The target is a Clan AA aspartic protease from an Armatimonadota bacterium.

Target sequence: MEGVVRKLQAVIGIPFSILGRPDIVIEFVVDTGFSGELLLPKEAVEILGLPYQIDVMSTLADGVSRRVALHKATISWNGELLDVGVLATGNRPLLGTALLADHRLEIEFDEDSIVHVY

Starting binder sequence: KKKKTVEVKFRLDAGGMTEEEVEKKAKEAFEEYLKKLEEEEEEEEDEEELERLYEAFIEFALLARRAAKKQGSDGQIEMRLKDNSIYLRFLQ

Predicted complex (target, then binder):
């Protein structure tokens, strides 16, 4: 799948499958320092109506461990529907290494360059 | 093949806009989107699908405003329609 570099950030649009509504695409910043699958601000989790699963302890790029709500989502990832965990924290959508596992991420850090994940 | 990019966007600021203002802007954006579809001579426009897209776009705009207000978010949300898909971008 492909994304784009904007302001030196690799951005990938991920379609969310929402029952009874058209899919909605959320733009995520690739964050190789995030070890989970997806991270969304609480308002985004609410907008999408993602069901709560459990609280987990999460250590983010700042090194601080904190209790964070984990939600469930169904997304389109490389042409397939996938059930993933979403951490409800922070102020921007982040895509983590748990989704990038066994993939190659290629980024040229120039404005509008194509991000490749395969 | 024919290259068509039909896209509109607007930004909402939950702290600076009422629900009525968000709804008005979302409706205006969708009307602009329809004008762009007509100008590009989009054929096979499914009126039922466009109606569902309109309803979803307005609903998500209001949900976005309400959710951002409830969570005390200072950021803006950019809503976009592109090729009959709804995009959300969370700005800082």
């Amino acid at each position: 799948m492909e994304g784009v570099v904007r302001k030196l950030q690799a951005v990938i649009g991920i379609p969310f499958s929402i029952l009874g509504r058209p899919d909605i695409v959320i733009e995520f910043v690739v964050d190789t320092g995030f070890s989970g699958e997806l991270l969304l601000p609480k308002e985004a989790v609410e907008i999408l109506g993602l069901p709560y699963q459990i609280d987990v302890m999460s250590t983010l790029a700042d090194g601080v461990s904190r209790r964070v709500a984990l939600h469930k989502a169904t997304i389109s990832w490389n042409g397939e529907l996938l059930d993933v965990g979403v951490l409800a924290t922070g102020n921007r959508p982040l895509l983590g290494t748990a989704l990038l596992a066994d993939h190659r991420l290629e980024i040229e850090f120039d404005e509008d360059s194509i991000v490749h994940v395969y | 093949k024919k290259k068509k990019t039909v896209e509109v966007k607007f930004r909402l600021d939950a702290g600076g806009m009422t629900e009525e203002e968000v709804e008005k802007k979302a409706k205006e954006a969708f009307e602009e989107y329809l004008k762009k579809l007509e100008e590009e001579e989009e054929e096979e426009e499914d009126e039922e699908e466009l109606e569902r897209l309109y309803e979803a776009f307005i609903e998500f705009a209001l949900l976005a405003r309400r959710a951002a207000k409830k969570q005390g978010s200072d950021g803006q949300i950019e809503m976009r329609l592109k090729d009959n898909s709804i995009y959300l971008r969370f700005l800082q």

All structures and binding changes described here are a computational model's predictions rather than experimental observations.

Following A64K+I77V+F90V, the binder was predicted to bind far more weakly than the starting design. A64, in its second helix, had rested against target I47, which I77 only grazed. F90, in its third strand, had nestled among target I26, E43, A44, I47 and P93. The mutant could not be placed reliably. Burying a lysine or shrinking the aromatic side chain could each be costly, but their effects were not separated.

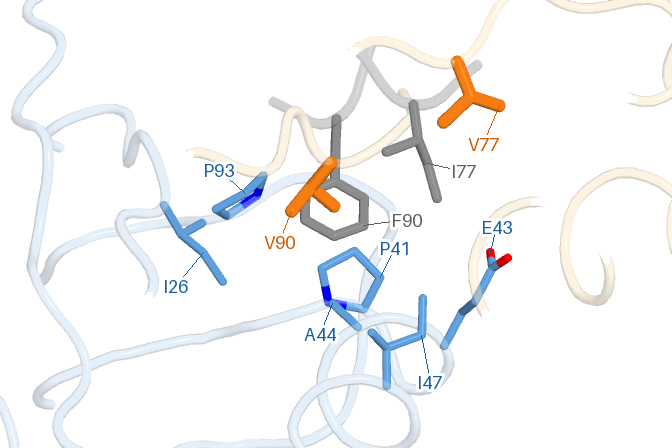
F90V and I77V are shown near target I26, A44, I47 and P93, with old side chains gray, new ones orange and target residues blue. Throughout, dashed lines are the polar contacts of just the one model drawn; only those that persist from model to model count as bonds in the text.

Predicted binding, given Q71N+I86M+Q92L, dropped. The shorter N71 kept the hydrogen bond to target E46 but no longer lay against K42 and E43, while L92, at the binder's C terminus, gave up a hydrogen bond to target N91. M86 reached target P22, an addition that apparently did not offset the losses.

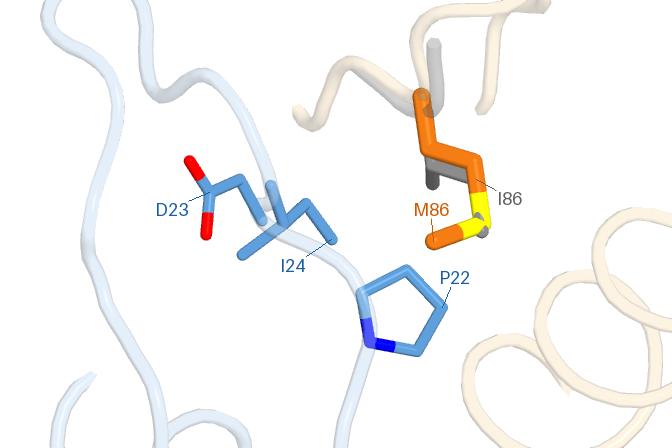
I86M is shown with target P22, D23 and I24.

With the starting design as the baseline, F60L+L63F+I86L sharply lowered predicted affinity. On the binder's helix, F60 had touched target I18, R21, I24 and I47, and L63 had skimmed R21 and I47. On its strand, I86 had leaned against target I24. No dependable complex emerged. All three positions remained hydrophobic, which suggests that shape mattered as well as polarity.

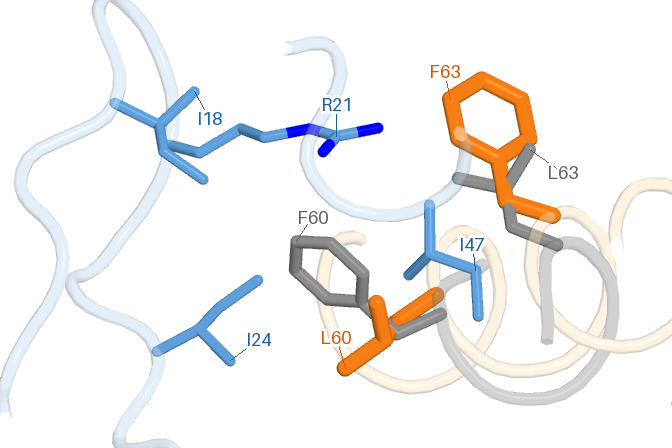
F60L and L63F are shown with target I18, R21, I24 and I47.

Following L63A alone, the binder was expected to bind more weakly. Alanine retained only a faint touch on target I47. Farther away, binder L88 lost its backbone hydrogen bond to target E27, and R89 lost its salt bridge to the same residue. Despite its light contact, the leucine may have helped position the binder.

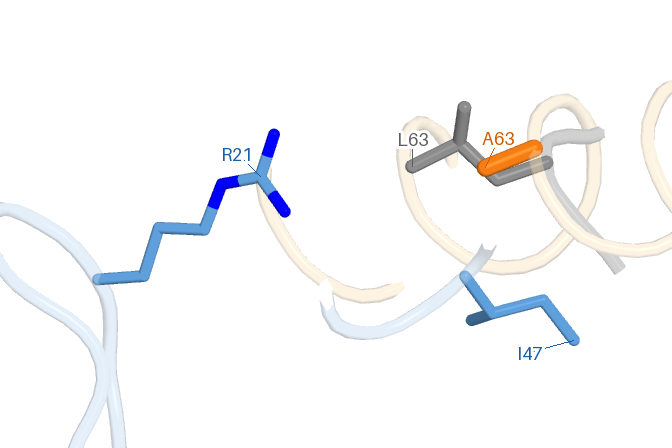
L63A is shown with target R21 and I47.

Predicted binding, given F60I, rose, and this mutant became the current lead. Of the phenylalanine's target neighbours, isoleucine kept only I24 in this model. Binder I86 also slipped off I24, while K70 settled against target E46. The contacts do not readily explain the gain, although a more compact hydrophobic side chain may have let the helix sit more comfortably.

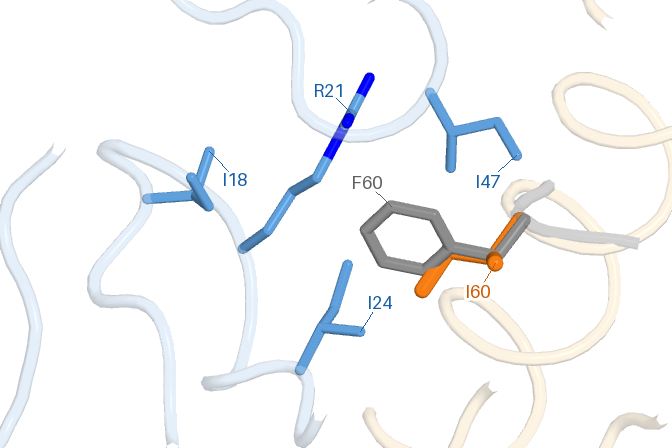
F60I is shown with target I18, R21, I24 and I47.

With the current lead as the baseline, L63Y greatly lowered predicted affinity. Where leucine had only brushed the target, tyrosine pressed against its E46 and I47, and binder L88 lost contact with I47. The ring may have gained its contacts at the expense of the overall fit. With alanine also unfavorable, position 63 seemed to suit a side chain of about leucine's size.

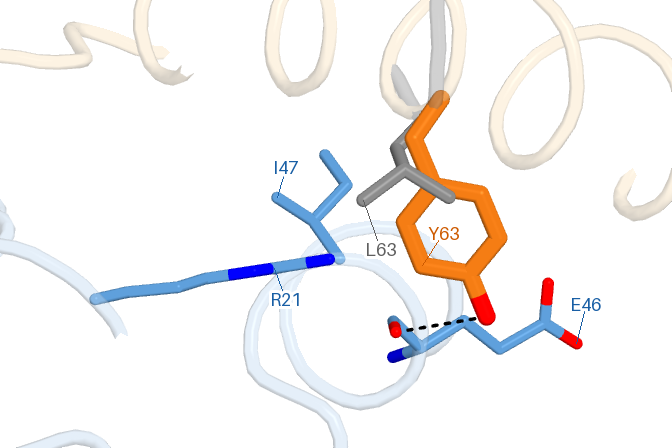
L63Y is shown with target R21, E46 and I47.

Following A64V+L88N+F90A, the binder was predicted to bind much more weakly, and its position on the target became uncertain. L88 and F90 had together covered a hydrophobic patch formed by target I24, I26, A44 and I47. Making one polar and truncating the other probably removed much of that cover, though the extra bulk at 64 may also have contributed.

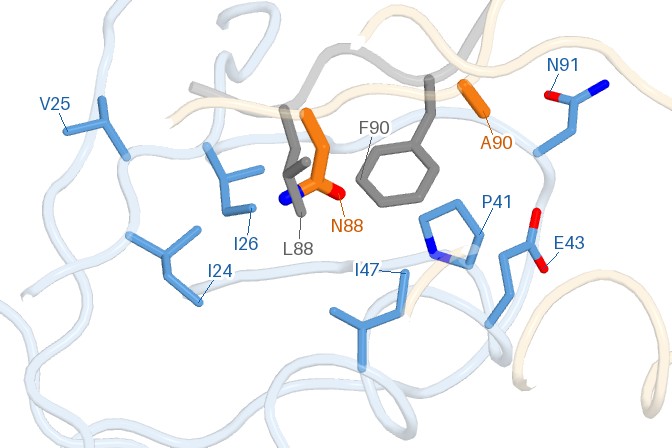
L88N and F90A, overlaid on the current lead's pose, are shown with target I24, I26, E43 and I47.

Computed binding, given L88I, dropped. Isoleucine preserved the backbone hydrogen bonds to target V25 and E27, which pair the binder's strand with the target's. Its side chain, however, touched I24 without reaching I26 or I47, and binder Q71 lost its hydrogen bond to target E46. Isoleucine branches closer to the backbone than leucine, and seemingly could not fill the same space.

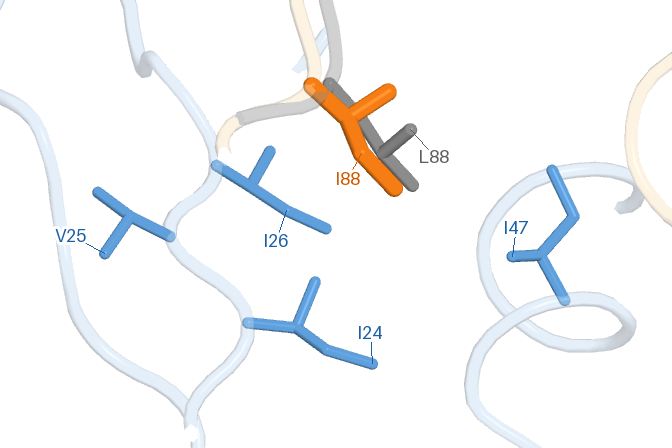
L88I is shown with target I24, V25, I26 and I47.

Relative to the current lead, A64M lowered predicted affinity by a wide margin. Methionine met target I47 just as alanine had, but farther along the binder's helix, A67 and K70 no longer nestled against target E46, nor Q71 against K42. The long side chain plausibly wedged the helices apart, a reading consistent with the earlier mutants carrying lysine or valine here.

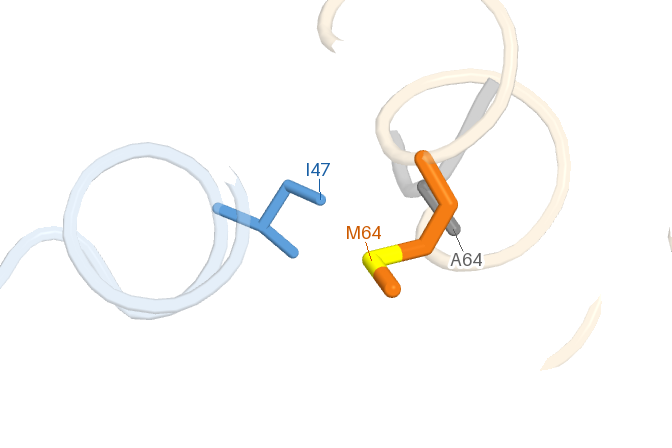
A64M is shown with target I47.

Following E59Q+L63V+A67G, the binder was modelled as binding far more weakly. Neutral Q59 lost the salt bridge to target R21. G67 lacked the methyl group that had fitted against target E43, E46 and I47, and glycine also tends to destabilize helices. V63 made closer contact with target E46 and I47, but binder Q71 and S73 lost their hydrogen bonds to the target's helix. No one mutation could be singled out.

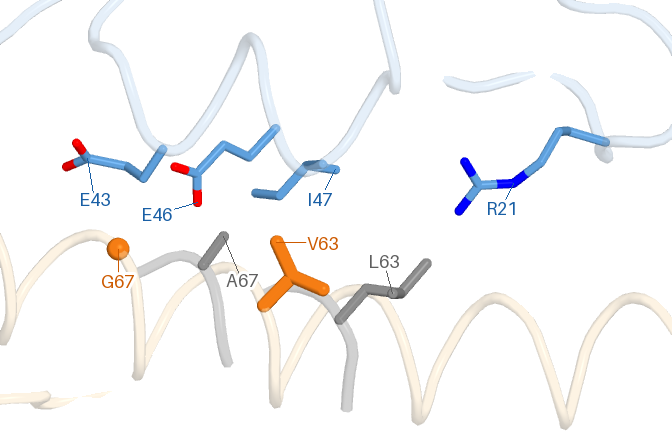
A67G and L63V are shown with target R21, E43, E46 and I47.

Predicted binding, given F90D, dropped steeply. Aspartate held none of the phenylalanine's contacts, and the salt bridge between binder K70 and target E46 disappeared too. A short, negatively charged side chain is a poor match for a largely nonpolar pocket bordered by target E43. This single mutation supported the idea that the ring at 90 anchored the interface.

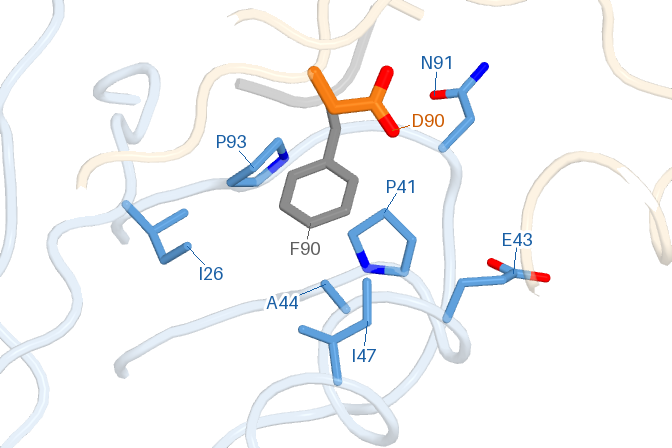
F90D is shown with target I26, E43, A44, I47 and P93.

With the current lead as the baseline, L63M+R80A+I86A strongly lowered predicted affinity. A80, in the binder's second strand, lost the salt bridge to target E27, although it also removed a positive charge near target R6. A86 kept its backbone bond to target V25 and M63 lay against target I47, but binder F90 drew away from E43 and I47. Both the lost charge pair and the disturbed anchor were plausible causes.

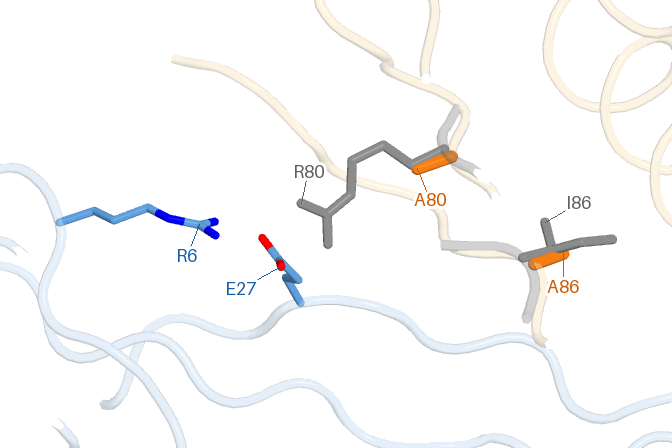
I86A and R80A are shown with target R6 and E27.

Following Y87V, the binder was predicted to bind more strongly, and this mutant, which retained F60I, became the current lead. In the binder's third strand, tyrosine had touched target V25, whereas valine touched both V25 and E27. Valine favors strand geometry and may have steadied the pairing between the chains. The gain came even though binder L88 lost contact with target I47.

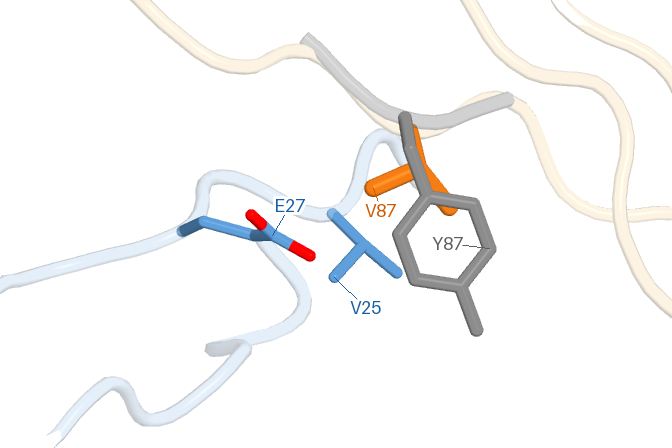
Y87V is shown with target V25 and E27.

Expected binding, given A67H+L88H+Q92Y, dropped drastically, with no trustworthy placement of the binder. A67 had sat close against the target's helix, and L88 against target I24 and I26, so the histidines put polar rings into a tight spot and a hydrophobic one. Y92 replaced a glutamine that had hydrogen-bonded to target N91. Any of these could have contributed.

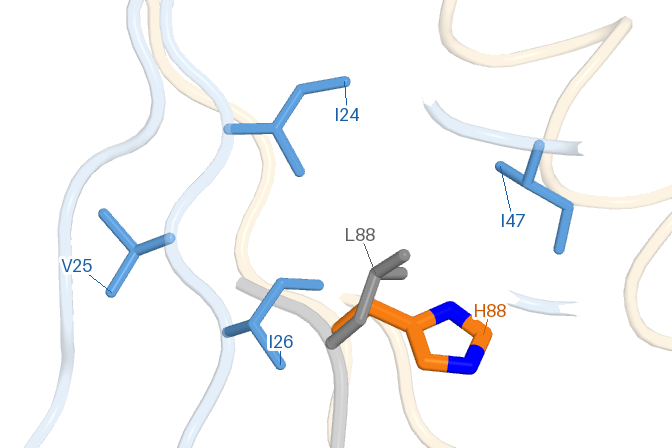
L88H is shown with target I24, V25, I26 and I47.

Compared with the current lead, S73V lowered predicted affinity. S73, in the loop after the binder's second helix, had formed a hydrogen bond with target E43. Valine still touched E43 but had no hydroxyl to offer it. With no other contacts changing, the lost bond was the likeliest explanation.

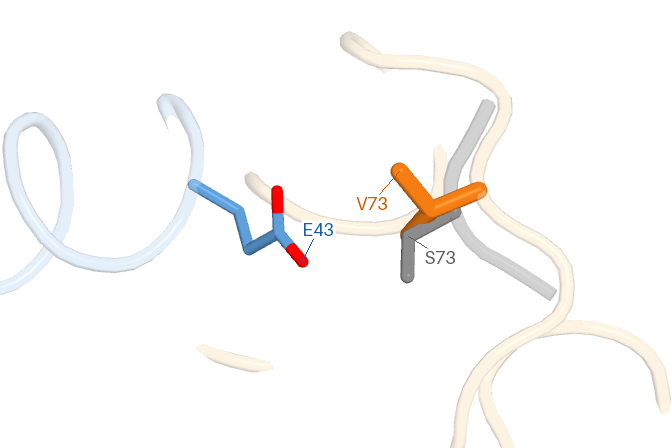
S73V is shown with target E43.

Following A56V+I60S+L88Q, the binder was predicted to bind far more weakly. In the current lead, A56 rested on target P22, I60 on R21 and I24, and L88 on I24 and I26. The mutant gave no reliable complex. Turning both hydrophobic partners of target I24 polar probably hurt, though the larger residue at 56 was not tested separately.

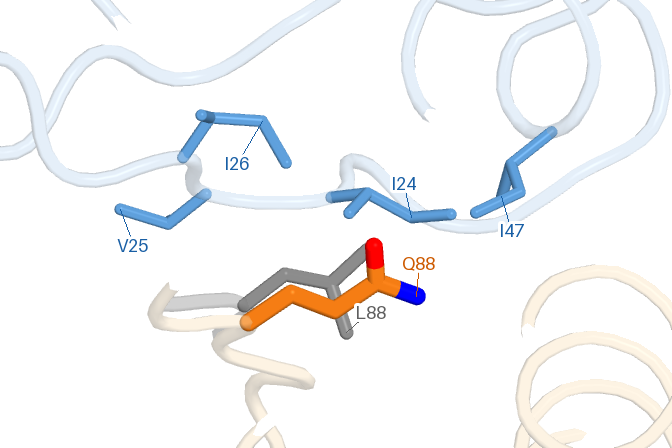
L88Q is shown with target I24, V25, I26 and I47.

Predicted binding, given R52E+E78L+S85Q, rose, and all three mutations were carried into the current lead. At the start of the binder's third strand, Q85 lay against target V25, which the shorter serine had hardly reached. Binder R89 also gained a salt bridge to target E27. Positions 52 and 78 made no lasting target contact before or after, but could have acted through the binder's fold or charge, so Q85 could not be given sole credit.

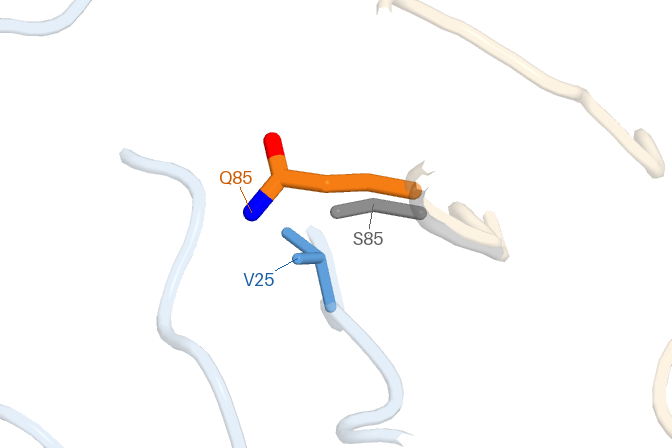
S85Q is shown with target V25.

With the current lead as the baseline, E59Y+L63I+A67T lowered predicted affinity substantially. Y59 leaned on target R21 but could not form a salt bridge. I63 met target I47, and T67 kept alanine's neighbours, while binder I60 lost contact with target R21 and F90 with target E43. The missing charge pair may have mattered, as may two new beta-branched residues, which are less suited to a helix than those they replaced.

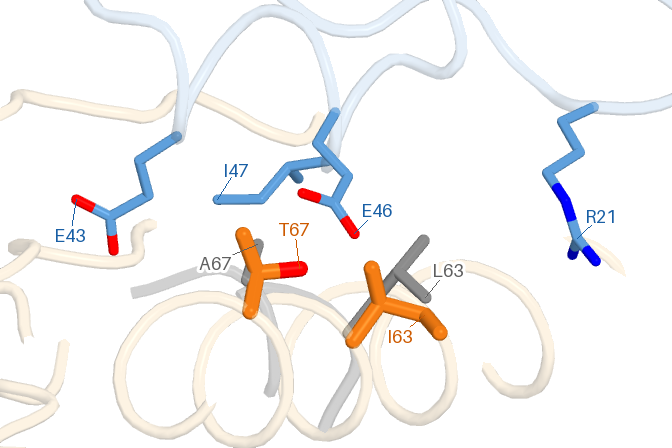
A67T and L63I are shown with target R21, E43, E46 and I47.

Following L88M, the binder was predicted to bind about as strongly as before, and the current lead kept its leucine. Methionine maintained the backbone bonds to target V25 and E27, covered I24 and I26, and also reached I47. Unlike isoleucine, this flexible hydrophobic side chain appeared able to occupy leucine's space, although its added reach brought no clear benefit.

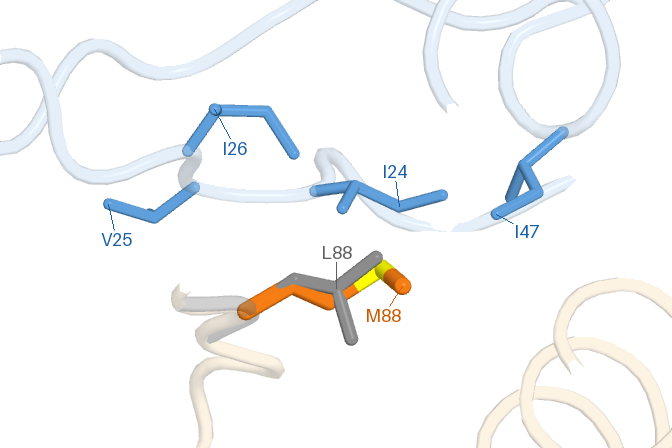
L88M is shown with target I24, V25, I26 and I47.

The best design overall carried R52E+F60I+E78L+S85Q+Y87V. It was predicted to bind far more strongly than the starting design, with a confidently modelled interface.

Final binder sequence: KKKKTVEVKFRLDAGGMTEEEVEKKAKEAFEEYLKKLEEEEEEEEDEEELEELYEAFIEIALLARRAAKKQGSDGQILMRLKDNQIVLRFLQ

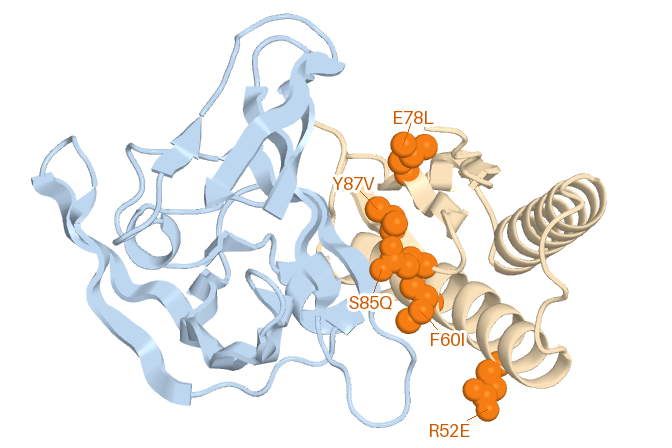
The whole final complex is shown with the target pale blue, the binder pale orange and the side chains that differ from the start as orange spheres.

Taken together, the predictions favored a binder that paired a strand with the target's strand and laid a helix against the target's helix. Binder positions 86 and 88 supplied backbone hydrogen bonds to target V25 and E27. The hydrophobic patch around target I24, I26 and I47 was best served by phenylalanine at 90, leucine or methionine at 88, and isoleucine at 60, which touched R21, I24 and I47 in the final model. Valine was preferred to tyrosine at 87. Along the binder's helix, the predictions favored leucine at 63 and small alanines at 64 and 67, though the evidence for 67 came only from combined mutations.

Around this core, the favored design matched the target's charged residues, with binder E59 facing R21, K70 and Q71 facing E46, S73 facing E43, and R80 and R89 facing E27. Of these, only S73 was tested alone, and Q85, beside target V25, likewise helped only as part of a group. The predictions argued against bulk at 64, a much larger or smaller residue at 63, beta-branching at 88, polar or charged side chains in the hydrophobic patch, and loss of the hydroxyl at 73. Extra contacts were no guarantee of better predicted binding when the rest of the interface had to shift to accommodate them.